The target is a DUF732 domain-containing protein from Mycobacteriaceae, and the sequence shown may be only one domain of it. The binder is a nanobody. Every structure here is computed, and so is every verdict on binding; nobody has measured an affinity.

Target sequence: MSTVTVTSSSPSATDAATAAPTSTTRPGDITDQDRVFLAQLQSSSQWSFFSTVERGSLFDSAHMACNRFDTVGKVGTLQWMLDAGFNIDQATPFLVAAAMAYCPNNLSGVQ

Starting binder sequence: QVQLVESGGGLVQAGGSLRLSCAASGFTSDSIAMGWYRQAPGKEREFVAAIYLILGFLYYADSVKGRFTISRDNAKNTVYLQMNSLKPEDTAVYYCAVGTGRGGWDPSDADYWGQGTQVTVSS

Backbone model:
């Protein structure tokens, strides 16, 4: 994989992203990305733990994880969750699910 | 040491609302989550709600889901419990607590407790 910095990843001129999902969503509505996140997390052995977490906070935390990926990378984001009080068996499937749903670019090169 | 001060309790009619506050100080690196428990006369203390301090995961007991909201003011180390649509069975002493256990929230992880604030819901 080239280390070229692909800055502009918007080859499609969908520059109205700020307004495109002009959401009239009420509290509690979930997106297609949220469904991907849940499906991925539900397939993990840790679903019994995550199923007890309030759904909105679960989604919000997954977005926070994606922002951390962008800022401190995969190892730094994992450490951040460990420092927050989660063990690696909880953190790993959560971070994979979050990246798959909300920030798939962070999965490239994962080996 | 962790110190917790609850406030906001009182008497309210059924269907009403109250907001509890818990001001916390003395956190350590082991302070993972804050939460609320309640104890009605003659009953065991029961879990109400919790919030993780760094990641923000929220937990609610089934009996309060949709009616109670836990939140945190990051700048003040203060946790709130907004209680809406109150019922007489919500009558209890409400305790703020801090948990230090890892691997997820567990009622046994509450290592530090406040002195409690009374909530009374009249029918």

Numbering runs sequentially along each chain. How does the starting design sit? In the model, its CDR2 lies against helices and loops of the target. Binder F57 packs among target F50, V53, L58, S61, F86 and F94. Binder L55 packs on target S61, W80, M81 and F86, while its backbone hydrogen-bonds to S61. Binder I54 rests on target W80 and A84, and binder Y52 on F86. Further along, the backbone of binder L58 bonds to target E54 and S57, Y59 packs on T52 and V53, and framework Y60 packs on E54. CDR1 offers I32, against target A84 and G85. CDR3 offers G103, with backbone bonds to G85 and Q90, and R102, whose side chain bonds to the backbone of L82.

Each step changes two binder residues of the running best, and the pair is carried forward only if binding is predicted to improve.

## Step 1: I32Y and G103D

Problem: If you can, please tell me: with I32Y in CDR1 and G103D in CDR3, does the binder become less sticky toward the target?

Solution: Yes, less sticky, by prediction, so the running best stays. Y32 still packs on target A84 and G85, as I32 did. G103 had backbone bonds to target G85 and Q90; D103 merely grazes G85 and N87. Perhaps aspartate's added, charged side chain disturbs a close backbone fit.

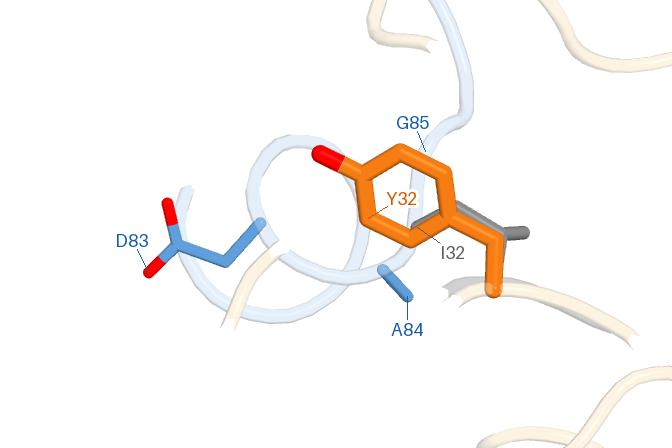
Close-up of I32Y near target D83, A84 and G85, with the old binder laid onto the new pose; old side chain gray, new one orange, target residues blue. The close-ups each come from a single predicted structure, whose polar contacts are dashed; the description keeps to bonds found in a majority of the models.

## Step 2: L58N and Y59N

Problem: Is binding to the target worse or better with L58N and Y59N, neighbours in CDR2?

Solution: Much worse, the prediction says, and neither is kept. L58 packed on target S57 and held E54 and S57 through its backbone; Y59 packed on T52 and V53. With two asparagines, the model finds no placement it trusts. A likely reason is that small polar side chains replace two larger, greasier ones.

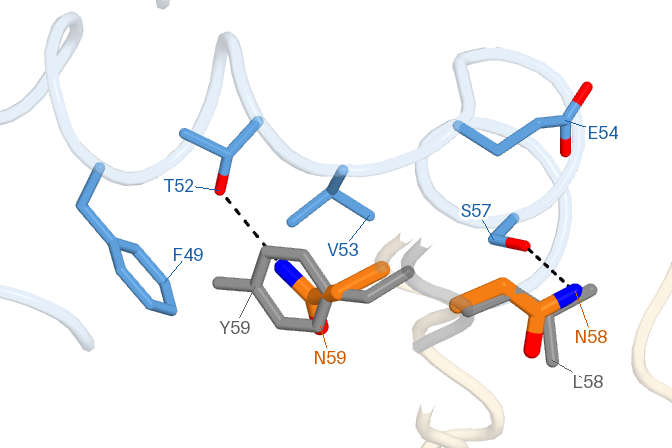
Close-up of L58N and Y59N with target F49, T52, V53, E54 and S57.

## Step 3: Y59E and G104S

Problem: What happens to binding of the target when the binder carries Y59E in CDR2 and G104S in CDR3?

Solution: Binding probably deteriorates badly, and the running best is unchanged. Y59 packed on target T52 and V53, while G104 made only slight contact with F49, G85 and Q90. The variant has no reliable modelled pose. Glutamate swaps an aromatic ring for a negative charge, which may suit V53 poorly, though G104S could share the blame.

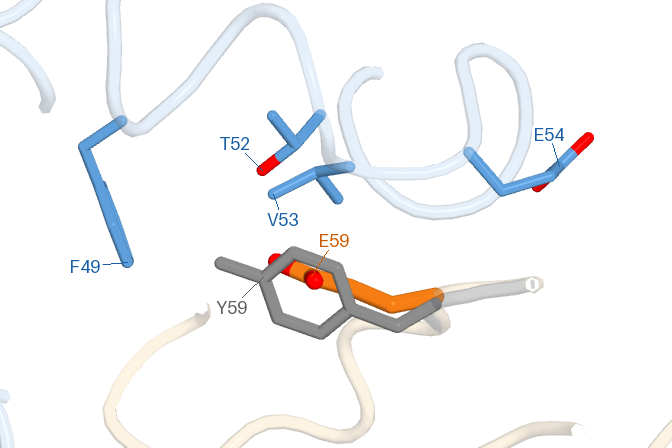
Close-up of Y59E beside target F49, T52, V53 and E54, with the variant laid onto the earlier design's pose.

## Step 4: L55F and F57T

Problem: Claim: the variant with L55F and F57T, both in CDR2, and the running best bind the target about equally. True or false?

Solution: False; the variant is predicted to bind far worse, and it is dropped. L55 packed on target S61, W80, M81 and F86, and F57 sat among six target residues, from F50 to F94. Neither replacement gets a dependable position. Threonine is probably too small and polar to replace the phenylalanine ring, but the pair cannot be untangled here.

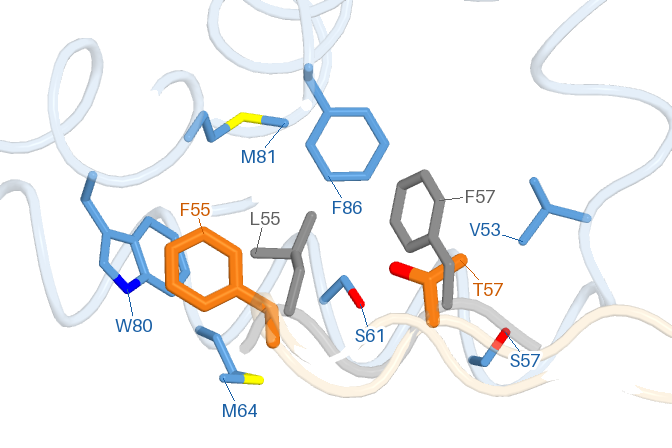
Close-up of L55F and F57T near target V53, S57, S61, M64, W80, M81 and F86, with the variant laid onto the earlier design's pose.

## Step 5: Y52R and R102W

Problem: Would the variant with Y52R in CDR2 and R102W in CDR3 bind the target less well than the running best?

Solution: Yes, far less well, according to the prediction; the running best stands. Y52 packed on target F86. R102 packed on G85 and bonded to the backbone of L82 through its side chain. The variant's pose is too uncertain to read new contacts from. One plausible cost is a charged arginine where an aromatic ring had faced greasy F86.

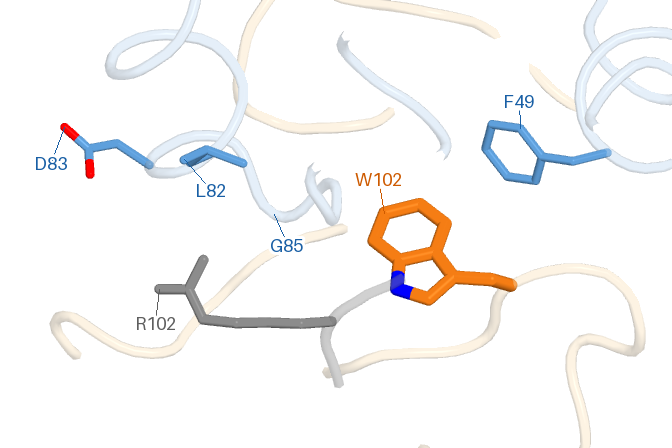
Close-up of R102W near target F49, L82, D83 and G85, with the variant laid onto the earlier design's pose.

## Step 6: L58T and G103R

Problem: Determine whether binding rises after L58T in CDR2 and G103R in CDR3.

Solution: No, it is predicted to fall, so both positions revert. L58 and G103 each held the target through backbone hydrogen bonds, L58 to E54 and S57, G103 to G85 and Q90. The model is unsure where their replacements lie. Arginine's long side chain may crowd the spot where glycine had none, but L58T is not cleared.

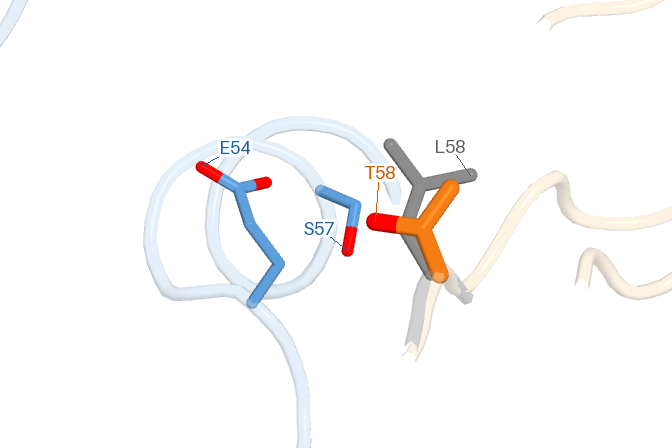
Close-up of L58T with target E54 and S57, with the variant laid onto the earlier design's pose.

## Step 7: L55V and L58I

Problem: If you can, please tell me: with L55V and L58I, both in CDR2, does the binder become less sticky toward the target?

Solution: No, it becomes stickier, by prediction, and both mutations are carried forward. V55 keeps the backbone bond to target S61 and packs on W80, A84 and F86, giving up S61 and M81 as packing partners. I58 keeps its backbone bonds to E54 and S57 and now packs on E54 as well as S57. Both replacements stay greasy, with a branch close to the backbone, which may suit this surface; which one helps more is unknown.

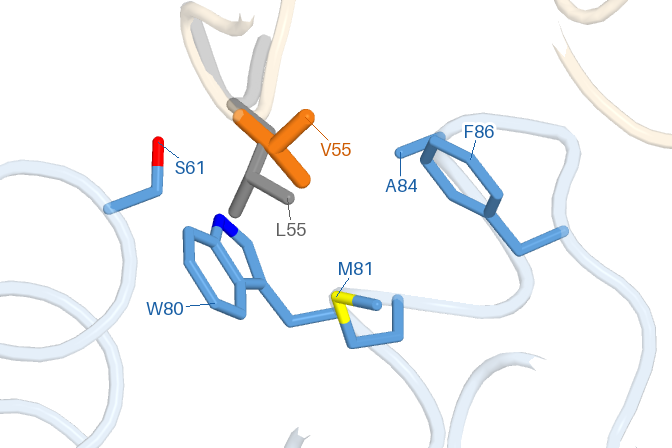
Close-up of L55V with target S61, W80, M81, A84 and F86.

## Step 8: V55F and F57L

Problem: Is binding to the target worse or better with V55F and F57L in CDR2?

Solution: Much worse, as modelled, so V55 and F57 remain. V55 packed on target W80, A84 and F86; F57 filled its place among F50, V53, L58, S61, F86 and F94. The variant's contacts cannot be placed with confidence. Phenylalanine is much bulkier than valine and may not fit at 55, while leucine at 57 lacks the ring.

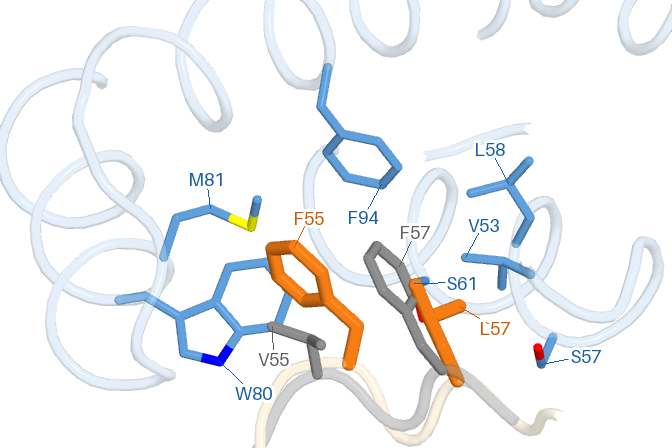
Close-up of V55F and F57L near target V53, S57, L58, S61, W80, M81 and F94, with the variant laid onto the earlier design's pose.

## Step 9: I32L and G103L

Problem: What happens to binding of the target when the binder carries I32L in CDR1 and G103L in CDR3?

Solution: Binding probably deteriorates, and neither leucine is kept. I32 packed on target A84 and G85, and G103 bonded to G85 and Q90 by its backbone. Neither L32 nor L103 holds a lasting contact. Since leucine is as greasy as isoleucine, greasiness alone does not seem to secure position 32.

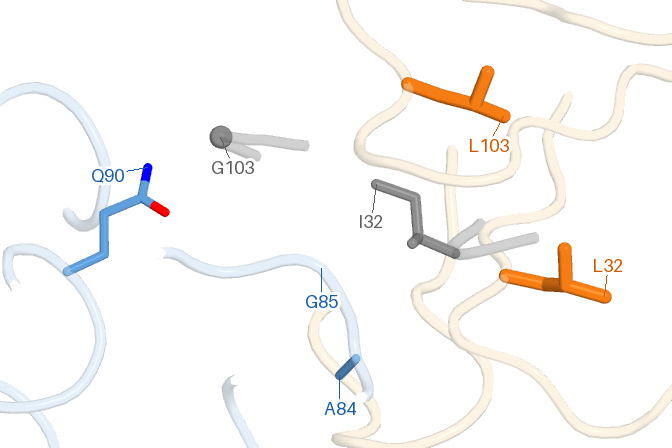
Close-up of I32L and G103L with target A84, G85 and Q90.

## Step 10: F57R and Y59F

Problem: Claim: the variant with F57R and Y59F in CDR2 and the running best bind the target about equally. True or false?

Solution: False; the variant is expected to bind far worse, and the running best holds. F57 packed among target phenylalanines, V53, L58 and S61, and Y59 on T52 and V53. No trustworthy arrangement emerges for the new pair. A positive charge probably fits badly in F57's greasy surroundings; what Y59F does alone stays open.

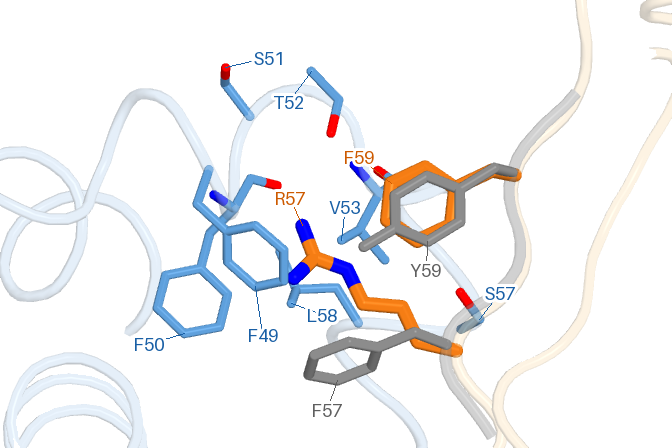
Close-up of F57R and Y59F near target F49, F50, S51, T52, V53, S57 and L58, with the variant laid onto the earlier design's pose.

## Step 11: I58T and G104R

Problem: Would the variant with I58T in CDR2 and G104R in CDR3 bind the target less well than the running best?

Solution: Yes, far less well, by prediction; I58 and G104 stay. T58 keeps the backbone bonds to target E54 and S57, still packs on S57, and adds a side-chain bond to S57, but loses I58's packing on E54. R104 finds no stable partner, and neighbouring G103 loses its backbone bond to G85. The trouble may therefore lie more with the bulky, charged arginine than with threonine.

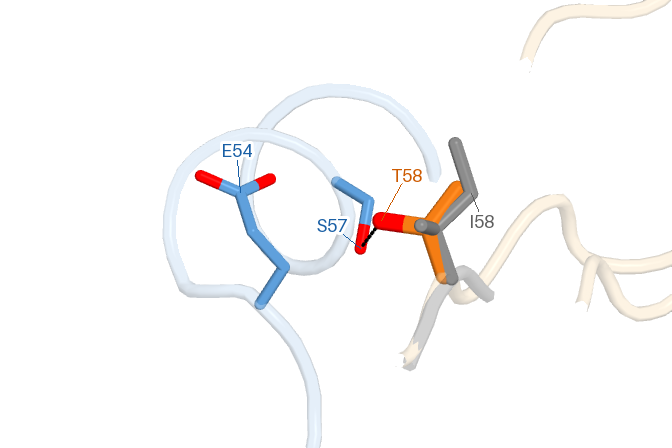
Close-up of I58T with target E54 and S57.

## Step 12: G56A and F57Y

Problem: Determine whether binding rises after G56A and F57Y in CDR2.

Solution: No, it is predicted to fall steeply, and the mutations are discarded. G56 lightly touched target S57 and S61, beside the well-packed F57. The variant yields no convincing pose. Tyrosine keeps the ring but adds a polar hydroxyl, perhaps unwelcome among greasy neighbours; the extra methyl of A56 might also matter.

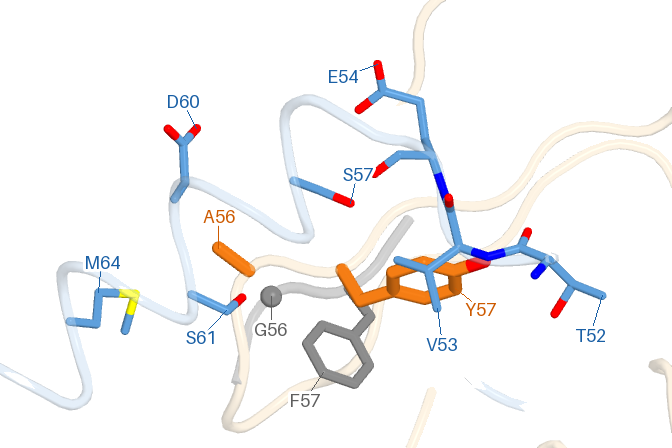
Close-up of F57Y and G56A near target T52, V53, E54, S57, D60, S61 and M64, with the variant laid onto the earlier design's pose.

## Step 13: F57L and G104A

Problem: If you can, please tell me: with F57L in CDR2 and G104A in CDR3, does the binder become less sticky toward the target?

Solution: Yes, much less sticky, the model predicts, so nothing changes in the running best. F57 packed on six target residues, while G104 only brushed F49, G85, F86 and Q90. Where the new residues settle is unclear. Leucine is greasy but not aromatic, which again suggests that the ring matters, though G104A came along too.

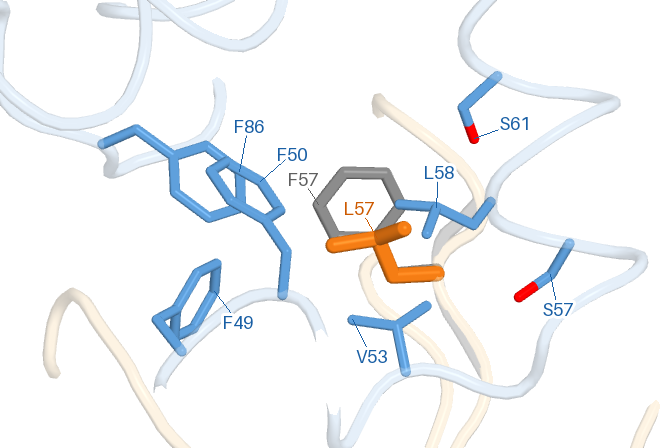
Close-up of F57L near target F49, F50, V53, S57, L58, S61 and F86, with the variant laid onto the earlier design's pose.

## Step 14: F57W and R102V

Problem: Is binding to the target worse or better with F57W in CDR2 and R102V in CDR3?

Solution: Much worse, by prediction, and both mutations are set aside. F57 had its usual six target partners; R102 bonded to the backbone of target L82 through its side chain, which valine cannot do. The modelled complex is not reliable enough to show what replaces them. Tryptophan is aromatic but larger, perhaps too large for F57's place.

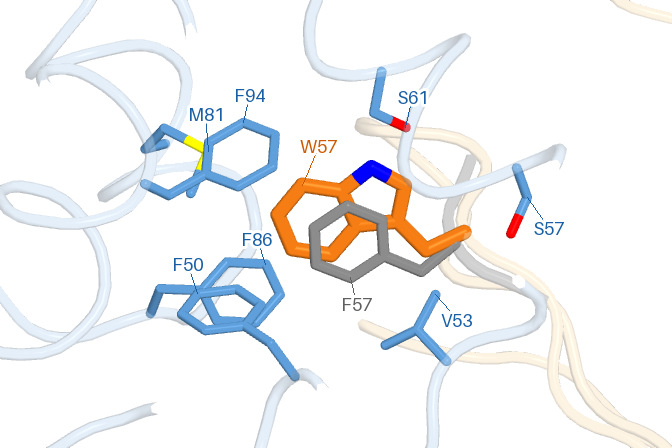
Close-up of F57W near target F50, V53, S57, S61, M81, F86 and F94, with the variant laid onto the earlier design's pose.

## Step 15: I32V and Y52F

Problem: What happens to binding of the target when the binder carries I32V in CDR1 and Y52F in CDR2?

Solution: Binding probably deteriorates, so I32 and Y52 stay. V32 packs on target A84 but loses I32's contact with G85. F52 packs on F86, just as Y52 did. The smaller valine may reach less of the target, yet the contacts do not show how much each mutation costs.

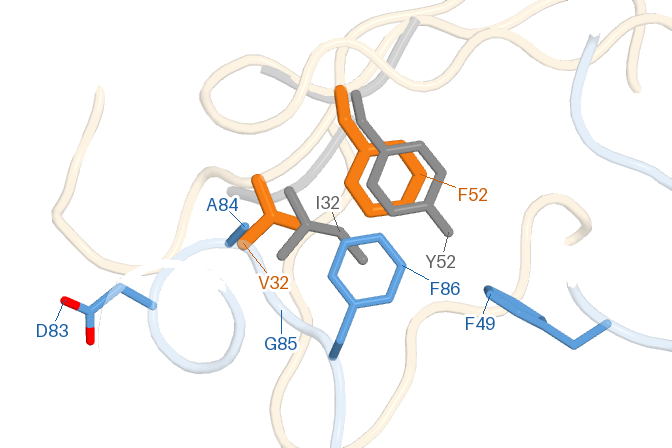
Close-up of I32V and Y52F with target F49, D83, A84, G85 and F86.

## Step 16: I32F and R102F

Problem: Claim: the variant with I32F in CDR1 and R102F in CDR3 and the running best bind the target about equally. True or false?

Solution: True, about equally, as far as prediction can tell; without a gain, the pair is not carried forward. F32 packs on target A84 and G85, like I32. F102 gives up the bond to L82 but packs on F49, G85 and F86, while G103 loses its backbone bond to G85. New aromatic packing may roughly pay for the lost hydrogen bonds.

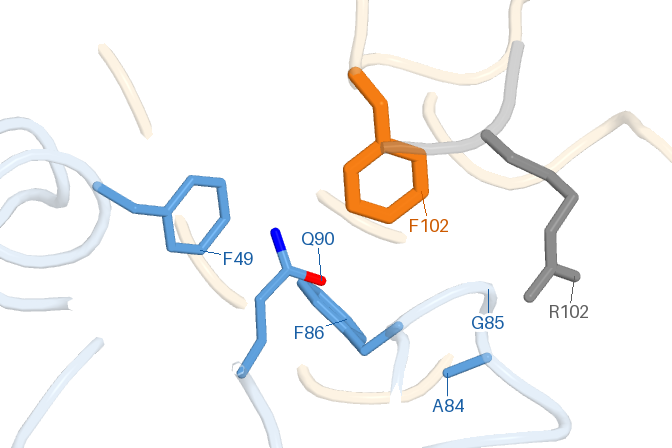
Close-up of R102F near target F49, A84, G85, F86 and Q90, with the old binder laid onto the new pose.

## Step 17: Y52L and I54E

Problem: Would the variant with Y52L and I54E, both in CDR2, bind the target less well than the running best?

Solution: No, it is predicted to bind far better, and both mutations are carried forward. L52 still packs on target F86. E54 keeps I54's contact with A84, gives up packing on W80 and D83, and gains a backbone bond to W80. V55 no longer packs on F86. These modest exchanges do not explain so large a gain, nor say which mutation drives it.

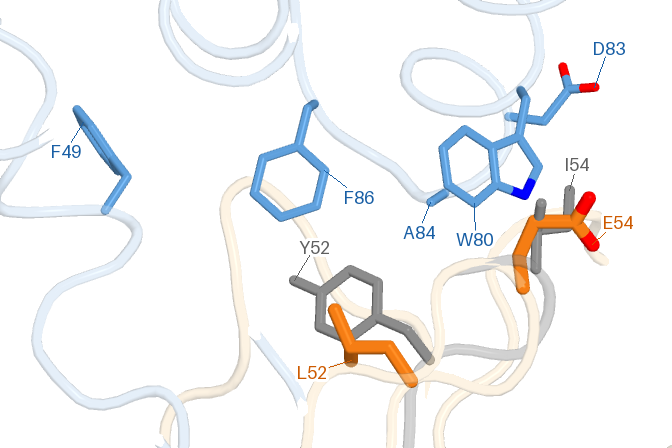
Close-up of I54E and Y52L with target F49, W80, D83, A84 and F86.

## The overall best

The last variant is the overall best, predicted to bind far better than the starting design. It carries Y52L, I54E, L55V and L58I, all in CDR2, and its modelled interface is confident.

Final binder sequence: QVQLVESGGGLVQAGGSLRLSCAASGFTSDSIAMGWYRQAPGKEREFVAAILLEVGFIYYADSVKGRFTISRDNAKNTVYLQMNSLKPEDTAVYYCAVGTGRGGWDPSDADYWGQGTQVTVSS

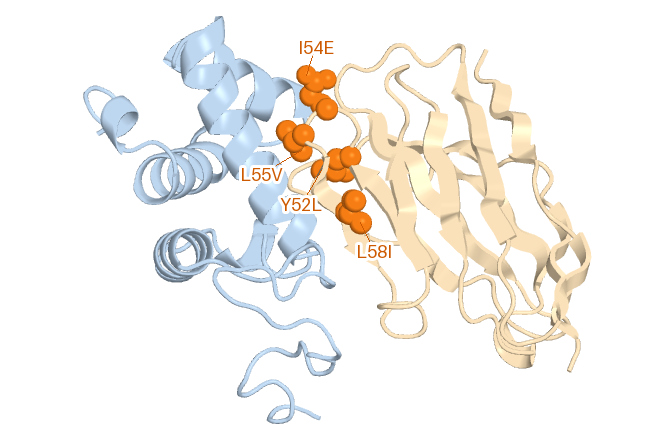
The whole final complex, target pale blue and binder pale orange, with the side chains that differ from the start as orange spheres.

## What this target wants from a binder

The predictions favor a CDR2 that lays greasy side chains on the target's helices and nearby loops. At its heart is F57, among target F50, V53, L58, S61, F86 and F94. Threonine, leucine, arginine, tyrosine and tryptophan there all come with large predicted losses, so phenylalanine is the one to keep, although a partner mutation was always present.

Around it, valine at 55 and isoleucine at 58 belong to the best design. Phenylalanine at 55 appears only in failures, each time with F57 changed too. At 58, keeping the backbone bonds to target E54 and S57 is not sufficient by itself. Y59, against T52 and V53, is best left alone: every pair that changes it does far worse.

At 52, leucine facing target F86 is favored and arginine is not. Glutamate at 54 is favored beside L52, but untested without it.

In CDR3, G103 and G104 look safest as glycine, since every pair replacing either one loses. Positions 32 and 102 seem more forgiving, as phenylalanine at both leaves predicted binding level. Above all, avoid charge, polarity or a change of size at 57, and be wary of bulk at 55.